A tryptophan sits in a surface loop of a bacterial glutathione peroxidase, our target, with a cysteine and a mix of greasy and charged side chains in the loops around it. Facing it is an 82-residue minibinder that presents two helices to the enzyme. Every structure and outcome here is a computer model's view of the interface, and none is a laboratory measurement.

Target sequence: MTTLSDFTLPLLDGTPQSLAAYEGKLVLIVNTASKCGLTPQYEGLEALWRTYRDKGLVVLGFPCNQFMGQEPGSAEEIAEFCSITYDVSFPLFAKIDVNGADQSPLYAWLKASAPGILGTEAIKWNFTKFLIGRDGTVLERFGPEVLPADIAGPIEKAL

Starting binder: SKERAELIELYSLIDFMLKIDNKPEYFRDDAMHFVEFAHELGVITKEQLEEIKRNYDNMSLEEIRKILKKIKERAKELIKRL

Each trial edits the running best, which at first is the starting binder.

Trial 1 makes two edits in binder helix 2, Y26D and H33N. Y26 rests against the target's K35 and C36, while H33 touches the target's M68 and that tryptophan, W125, and hydrogen bonds to the backbone of K124. As modeled, the pair appears to impair binding severely. The variant has no reliable placement on the target. Losing ring surface is a plausible cause, though neither edit can be blamed alone.

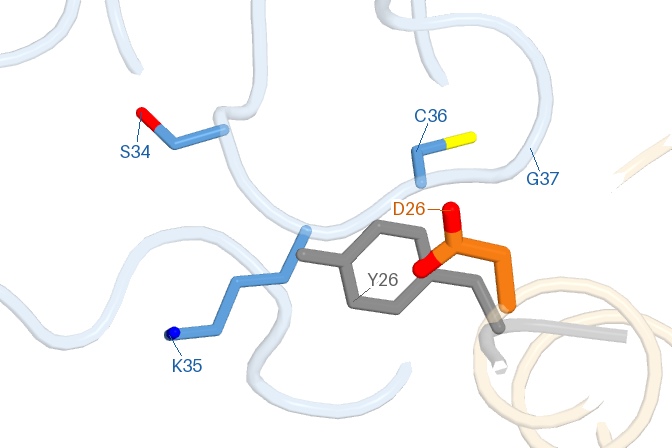
Y26D, with the variant laid onto the earlier design's pose, showing the old side chain in gray, the new one in orange, and target residues S34, K35, C36 and G37 in blue. The close-ups each come from a single predicted structure, whose polar contacts are dashed; only those that persist from model to model count as bonds in the text.

Trial 2 is S12I, at a helix 1 serine with no consistent target contact. This variant is predicted to bind far more tightly than the running best and takes its place. I12 lies against the target's E145. Glutamate has a hydrocarbon stem beneath its charged tip, and isoleucine probably covers surface there that serine cannot reach.

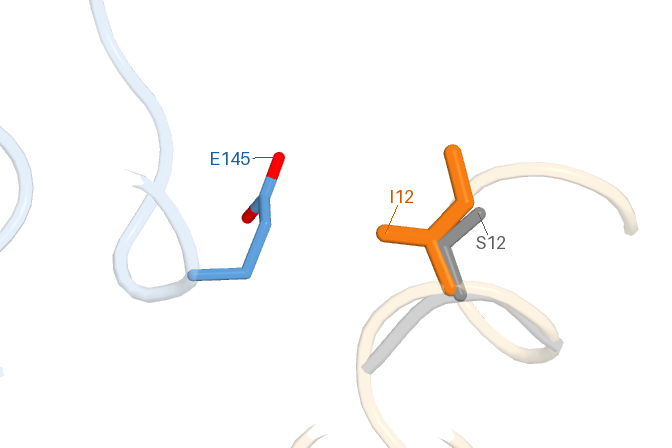
S12I beside the target's E145.

Trial 3 pairs I8F with I12E. Binder I8 only grazes the target's I117, and I12 leans on E145. In the predicted complex, the combination is roughly neutral for affinity, so it is not kept. F8 settles against I117, while E12 has no lasting partner. A gain at one position may offset a loss at the other, where an acid now faces an acid.

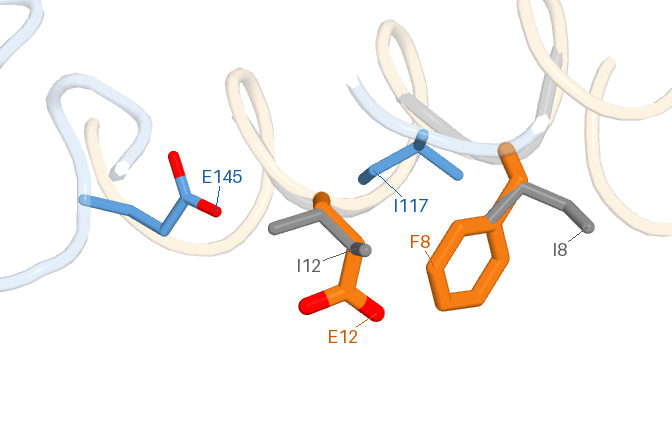
I8F and I12E with the target's I117 and E145.

Trial 4 combines F16I and D29A. In helix 1, F16 nestles among the target's L38, E145 and L147; in helix 2, D29 brushes the target's M68 and Q70. All told, the variant is expected to bind much more weakly, and it is dropped. Its position is too uncertain to read contacts from. Isoleucine may fail to span the patch that the ring covers, but D29A could contribute too.

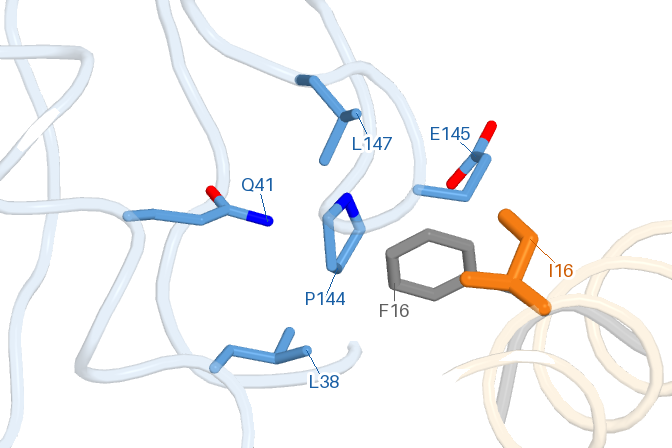
F16I, laid onto the earlier design's pose, among target residues L38, Q41, P144, E145 and L147.

Trial 5 is D30P. This helix 2 aspartate hydrogen bonds to the target's Q70 and G37 backbone, and sits against W125. The variant's modeled grip loosens drastically, and the running best stands. No dependable binding arrangement emerges. Proline cannot make those hydrogen bonds, and it may distort the helix as well.

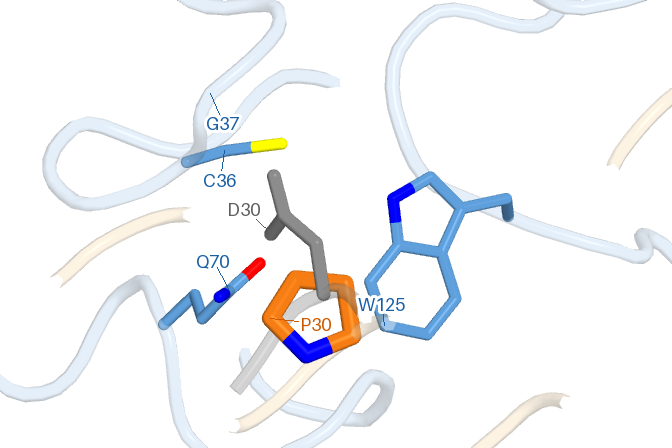
D30P with the target's C36, G37, Q70 and W125.

Trial 6 makes F16S alone, replacing the ring that meets the target's L38, E145 and L147. The computed association is far weaker than in the running best, so F16 stays. Serine touches only E145, and binder L13 loses its own contact with that residue. The target's leucines seem to need a large hydrophobic partner, which would also fit the F16I trial.

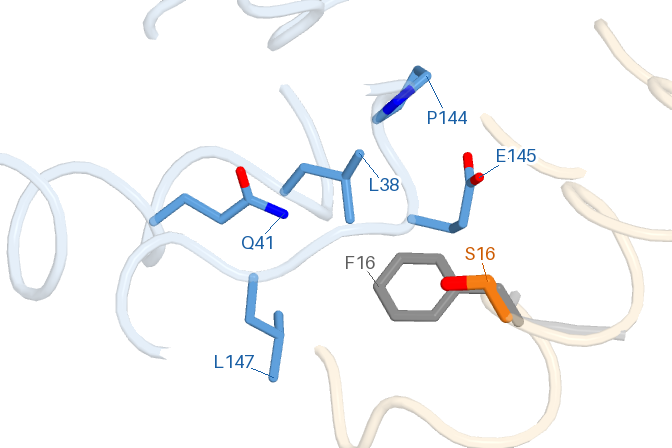
F16S among the target's L38, Q41, P144, E145 and L147.

Trial 7 brings N22A and D29S. N22, in the loop between the binder's interface helices, skims the target's G37 and P40, as D29 does M68 and Q70. The modeled pair appears to enhance binding, and both edits carry forward. A22 tucks against G37, and S29 hydrogen bonds to Q70. Smaller side chains may fit these target loops more closely, although their separate contributions are unknown.

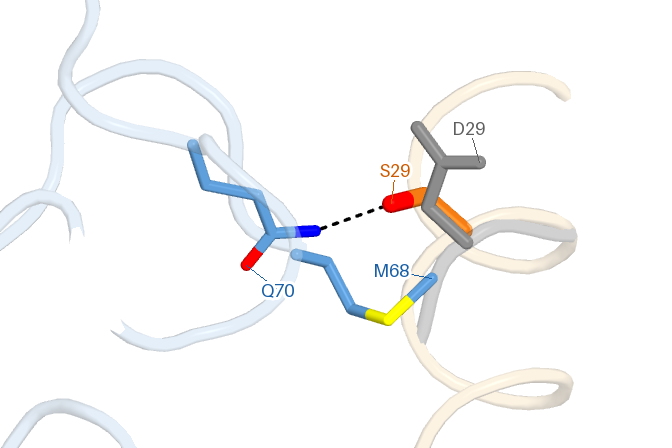
D29S beside the target's M68 and Q70.

Trial 8 joins M17E to E36L. In the running best, M17 of helix 1 has no stable target contact, and E36 of helix 2 just reaches the target's M68. The variant is predicted to bind more tightly and becomes the running best. Yet E17 only grazes the target's L38, and L36 only grazes M68, so these contacts do not explain the result. Elsewhere, binder A5 and E9 now meet the target's I117 and binder I20 meets G37, while binder L13 leaves E145. The binder may be seated a little differently.

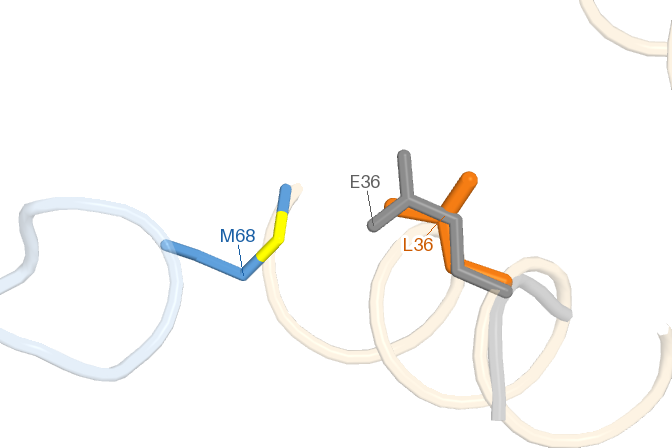
E36L near the target's M68.

Trial 9 is S1N, at the binder's N terminus, where serine makes glancing contact with the target's L118. For the computed complex, this edit leaves affinity about the same, and it is not retained. N1 holds no regular contact, and binder E9 slips off the target's I117. This end of the chain probably contributes little.

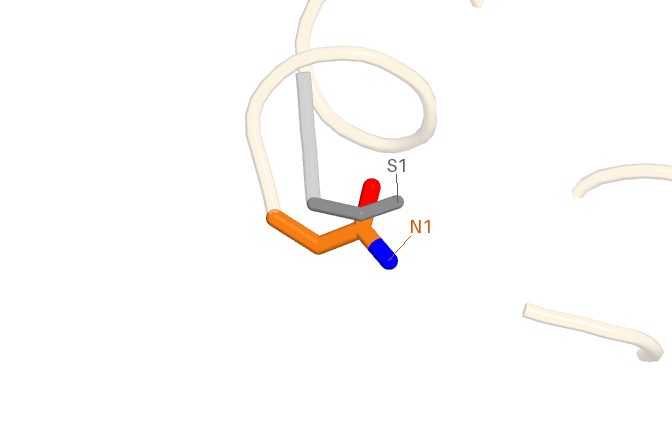
S1N, with no target residue close enough to draw.

Trial 10 is I12W, replacing the isoleucine that lies along the target's E145. Overall, the variant is expected to bind more weakly, so I12 remains. W12 still touches E145, while binder L13 gains contact with the target's W125 and binder E9 loses I117. The bulky ring may nudge helix 1 into a less favorable position.

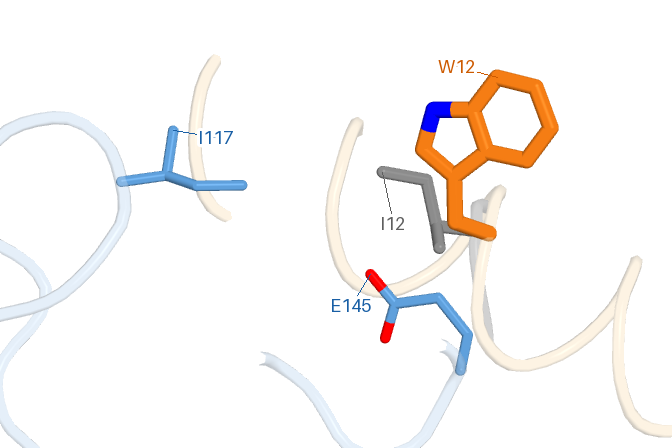
I12W with the target's I117 and E145.

Trial 11 combines E17D and D30N. Binder E17 lightly touches the target's L38, and D30 has its hydrogen bonds to G37 and Q70 alongside W125. The predicted grip loosens sharply, and neither edit is kept. The model cannot place this variant with confidence. D30N is the likelier culprit given the aspartate's contacts, but this trial cannot separate the edits.

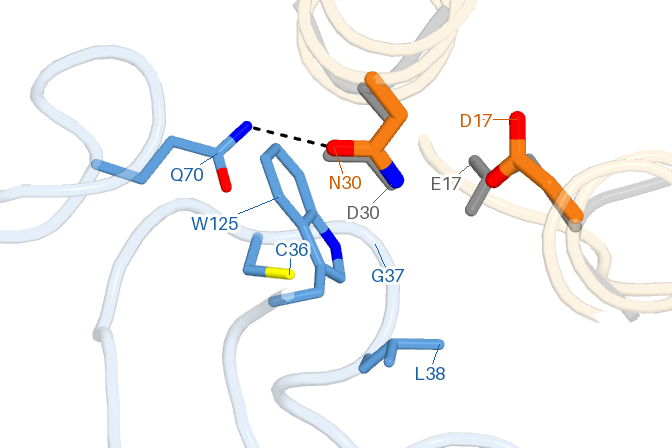
D30N and E17D with the target's C36, G37, L38, Q70 and W125.

Trial 12 makes D30N by itself, at the same meeting point of the target's G37, Q70 and W125. Modeled binding is much weaker than in the running best, which keeps its aspartate. Again there is no trustworthy placement, so this edit suffices for a large loss. Asparagine is nearly the same size, but it lacks the charge and swaps an accepting oxygen for a donating amide group. A backbone NH, such as that of G37, probably favors the carboxylate.

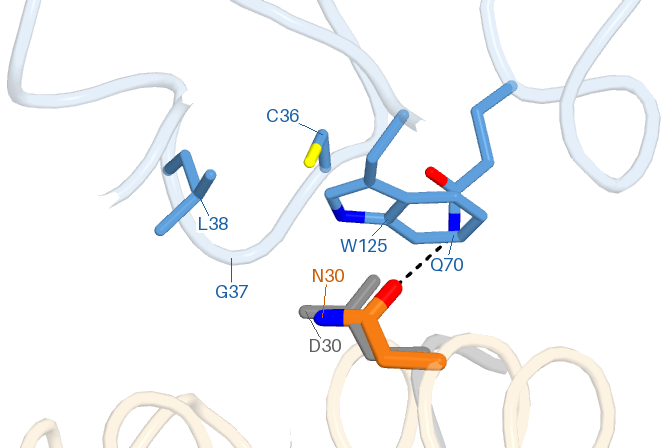
D30N with the target's C36, G37, L38, Q70 and W125.

Trial 13 pairs K2H with Y26V. Binder K2 rests on the target's T120, and Y26 on K35 and C36. The computed grip neither tightens nor loosens appreciably, leaving the running best unchanged. H2 keeps T120 and V26 keeps C36, though the K35 contact goes, as do those of binder E9 with I117 and A22 with G37. A ring at position 26 thus looks dispensable, at least alongside K2H. The loss in trial 1 may instead reflect the added charge, H33N or both.

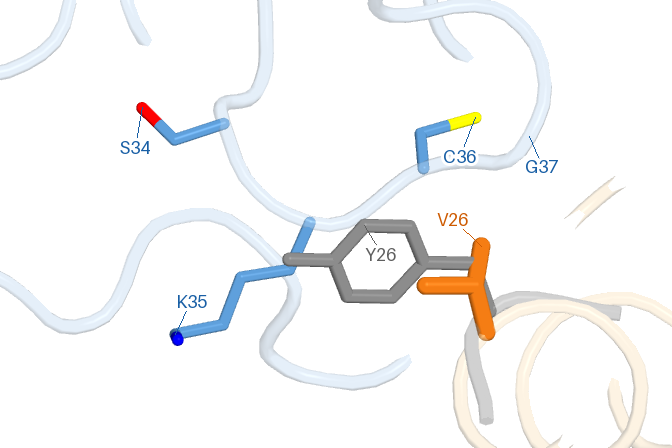
Y26V beside the target's S34, K35, C36 and G37.

Trial 14 makes E9D and D30Q. In helix 1, E9 touches the target's I117 and K124, forms a salt bridge with that lysine and hydrogen bonds to T120; binder D30 engages G37, Q70 and W125. In the model, the pair appears to impair binding greatly, and it is discarded. No convincing complex forms. Shortening one side chain and lengthening the other could misalign their polar groups, and glutamine also removes the charge at position 30. The effect of E9D alone remains unknown.

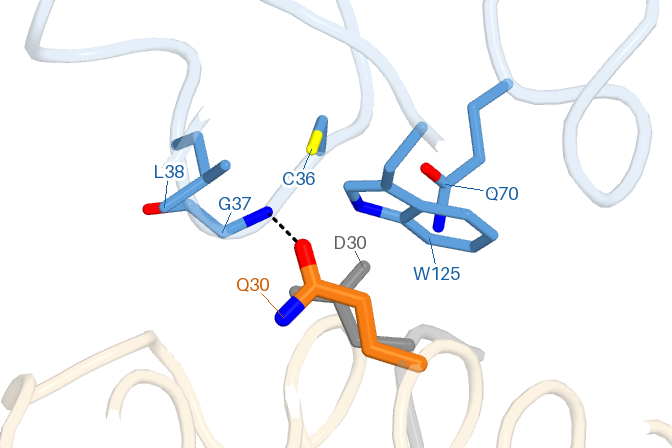
D30Q with the target's C36, G37, L38, Q70 and W125.

Trial 15 is A5G, removing a helix 1 methyl group that sits against the target's I117 and L118. This variant is predicted to bind more tightly than the running best and replaces it. G5 hardly touches either residue, but binder R4 now meets L118 and binder I8 meets I117. Glycine usually costs helix stability, yet here the space it frees may let its neighbors approach the target loop.

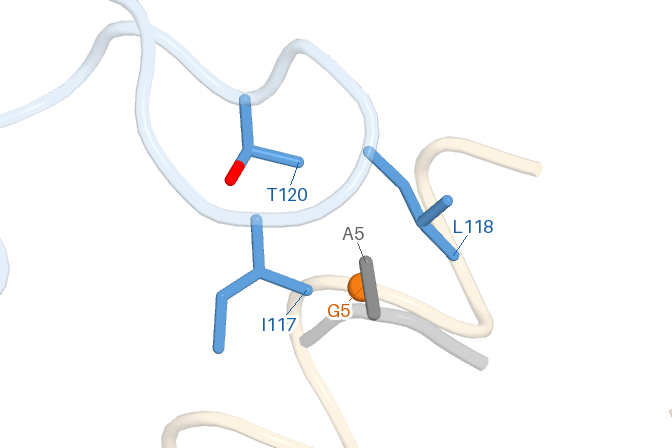
A5G beside the target's I117, L118 and T120.

The best design overall carries A5G, S12I, M17E, N22A, D29S and E36L. It ranks far above the starting binder, and its interface is predicted with confidence.

Final binder: SKERGELIELYILIDFELKIDAKPEYFRSDAMHFVLFAHELGVITKEQLEEIKRNYDNMSLEEIRKILKKIKERAKELIKRL

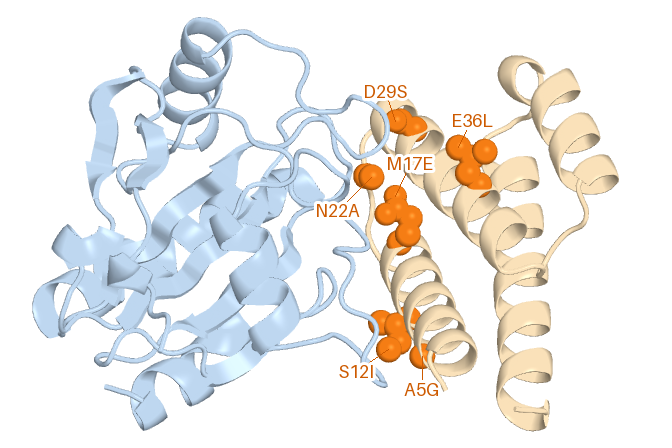
The whole final complex, with the target in pale blue, the binder in pale orange and the side chains that differ from the start as orange spheres.

So what does this target want from a binder? The predictions most clearly favor aspartate at position 30, hydrogen bonded to the target's G37 and Q70 beside W125, and a large hydrophobic ring at 16, covering L38 and L147. At binder position 12, they prefer isoleucine to serine or tryptophan against the target's E145. Binder H33 and F34 also meet W125, and E9 pairs with the target's K124, though no trial isolates their value.

Around that core, the predictions favor small binder residues near the target's loops: glycine at 5, and alanine at 22 together with serine at 29. Glutamate at 17 and leucine at 36 help as a pair, for unclear reasons. The edits they argue against are shrinking F16, adding tryptophan's bulk at 12, combining Y26D with H33N, and replacing D30, even with something as similar as asparagine.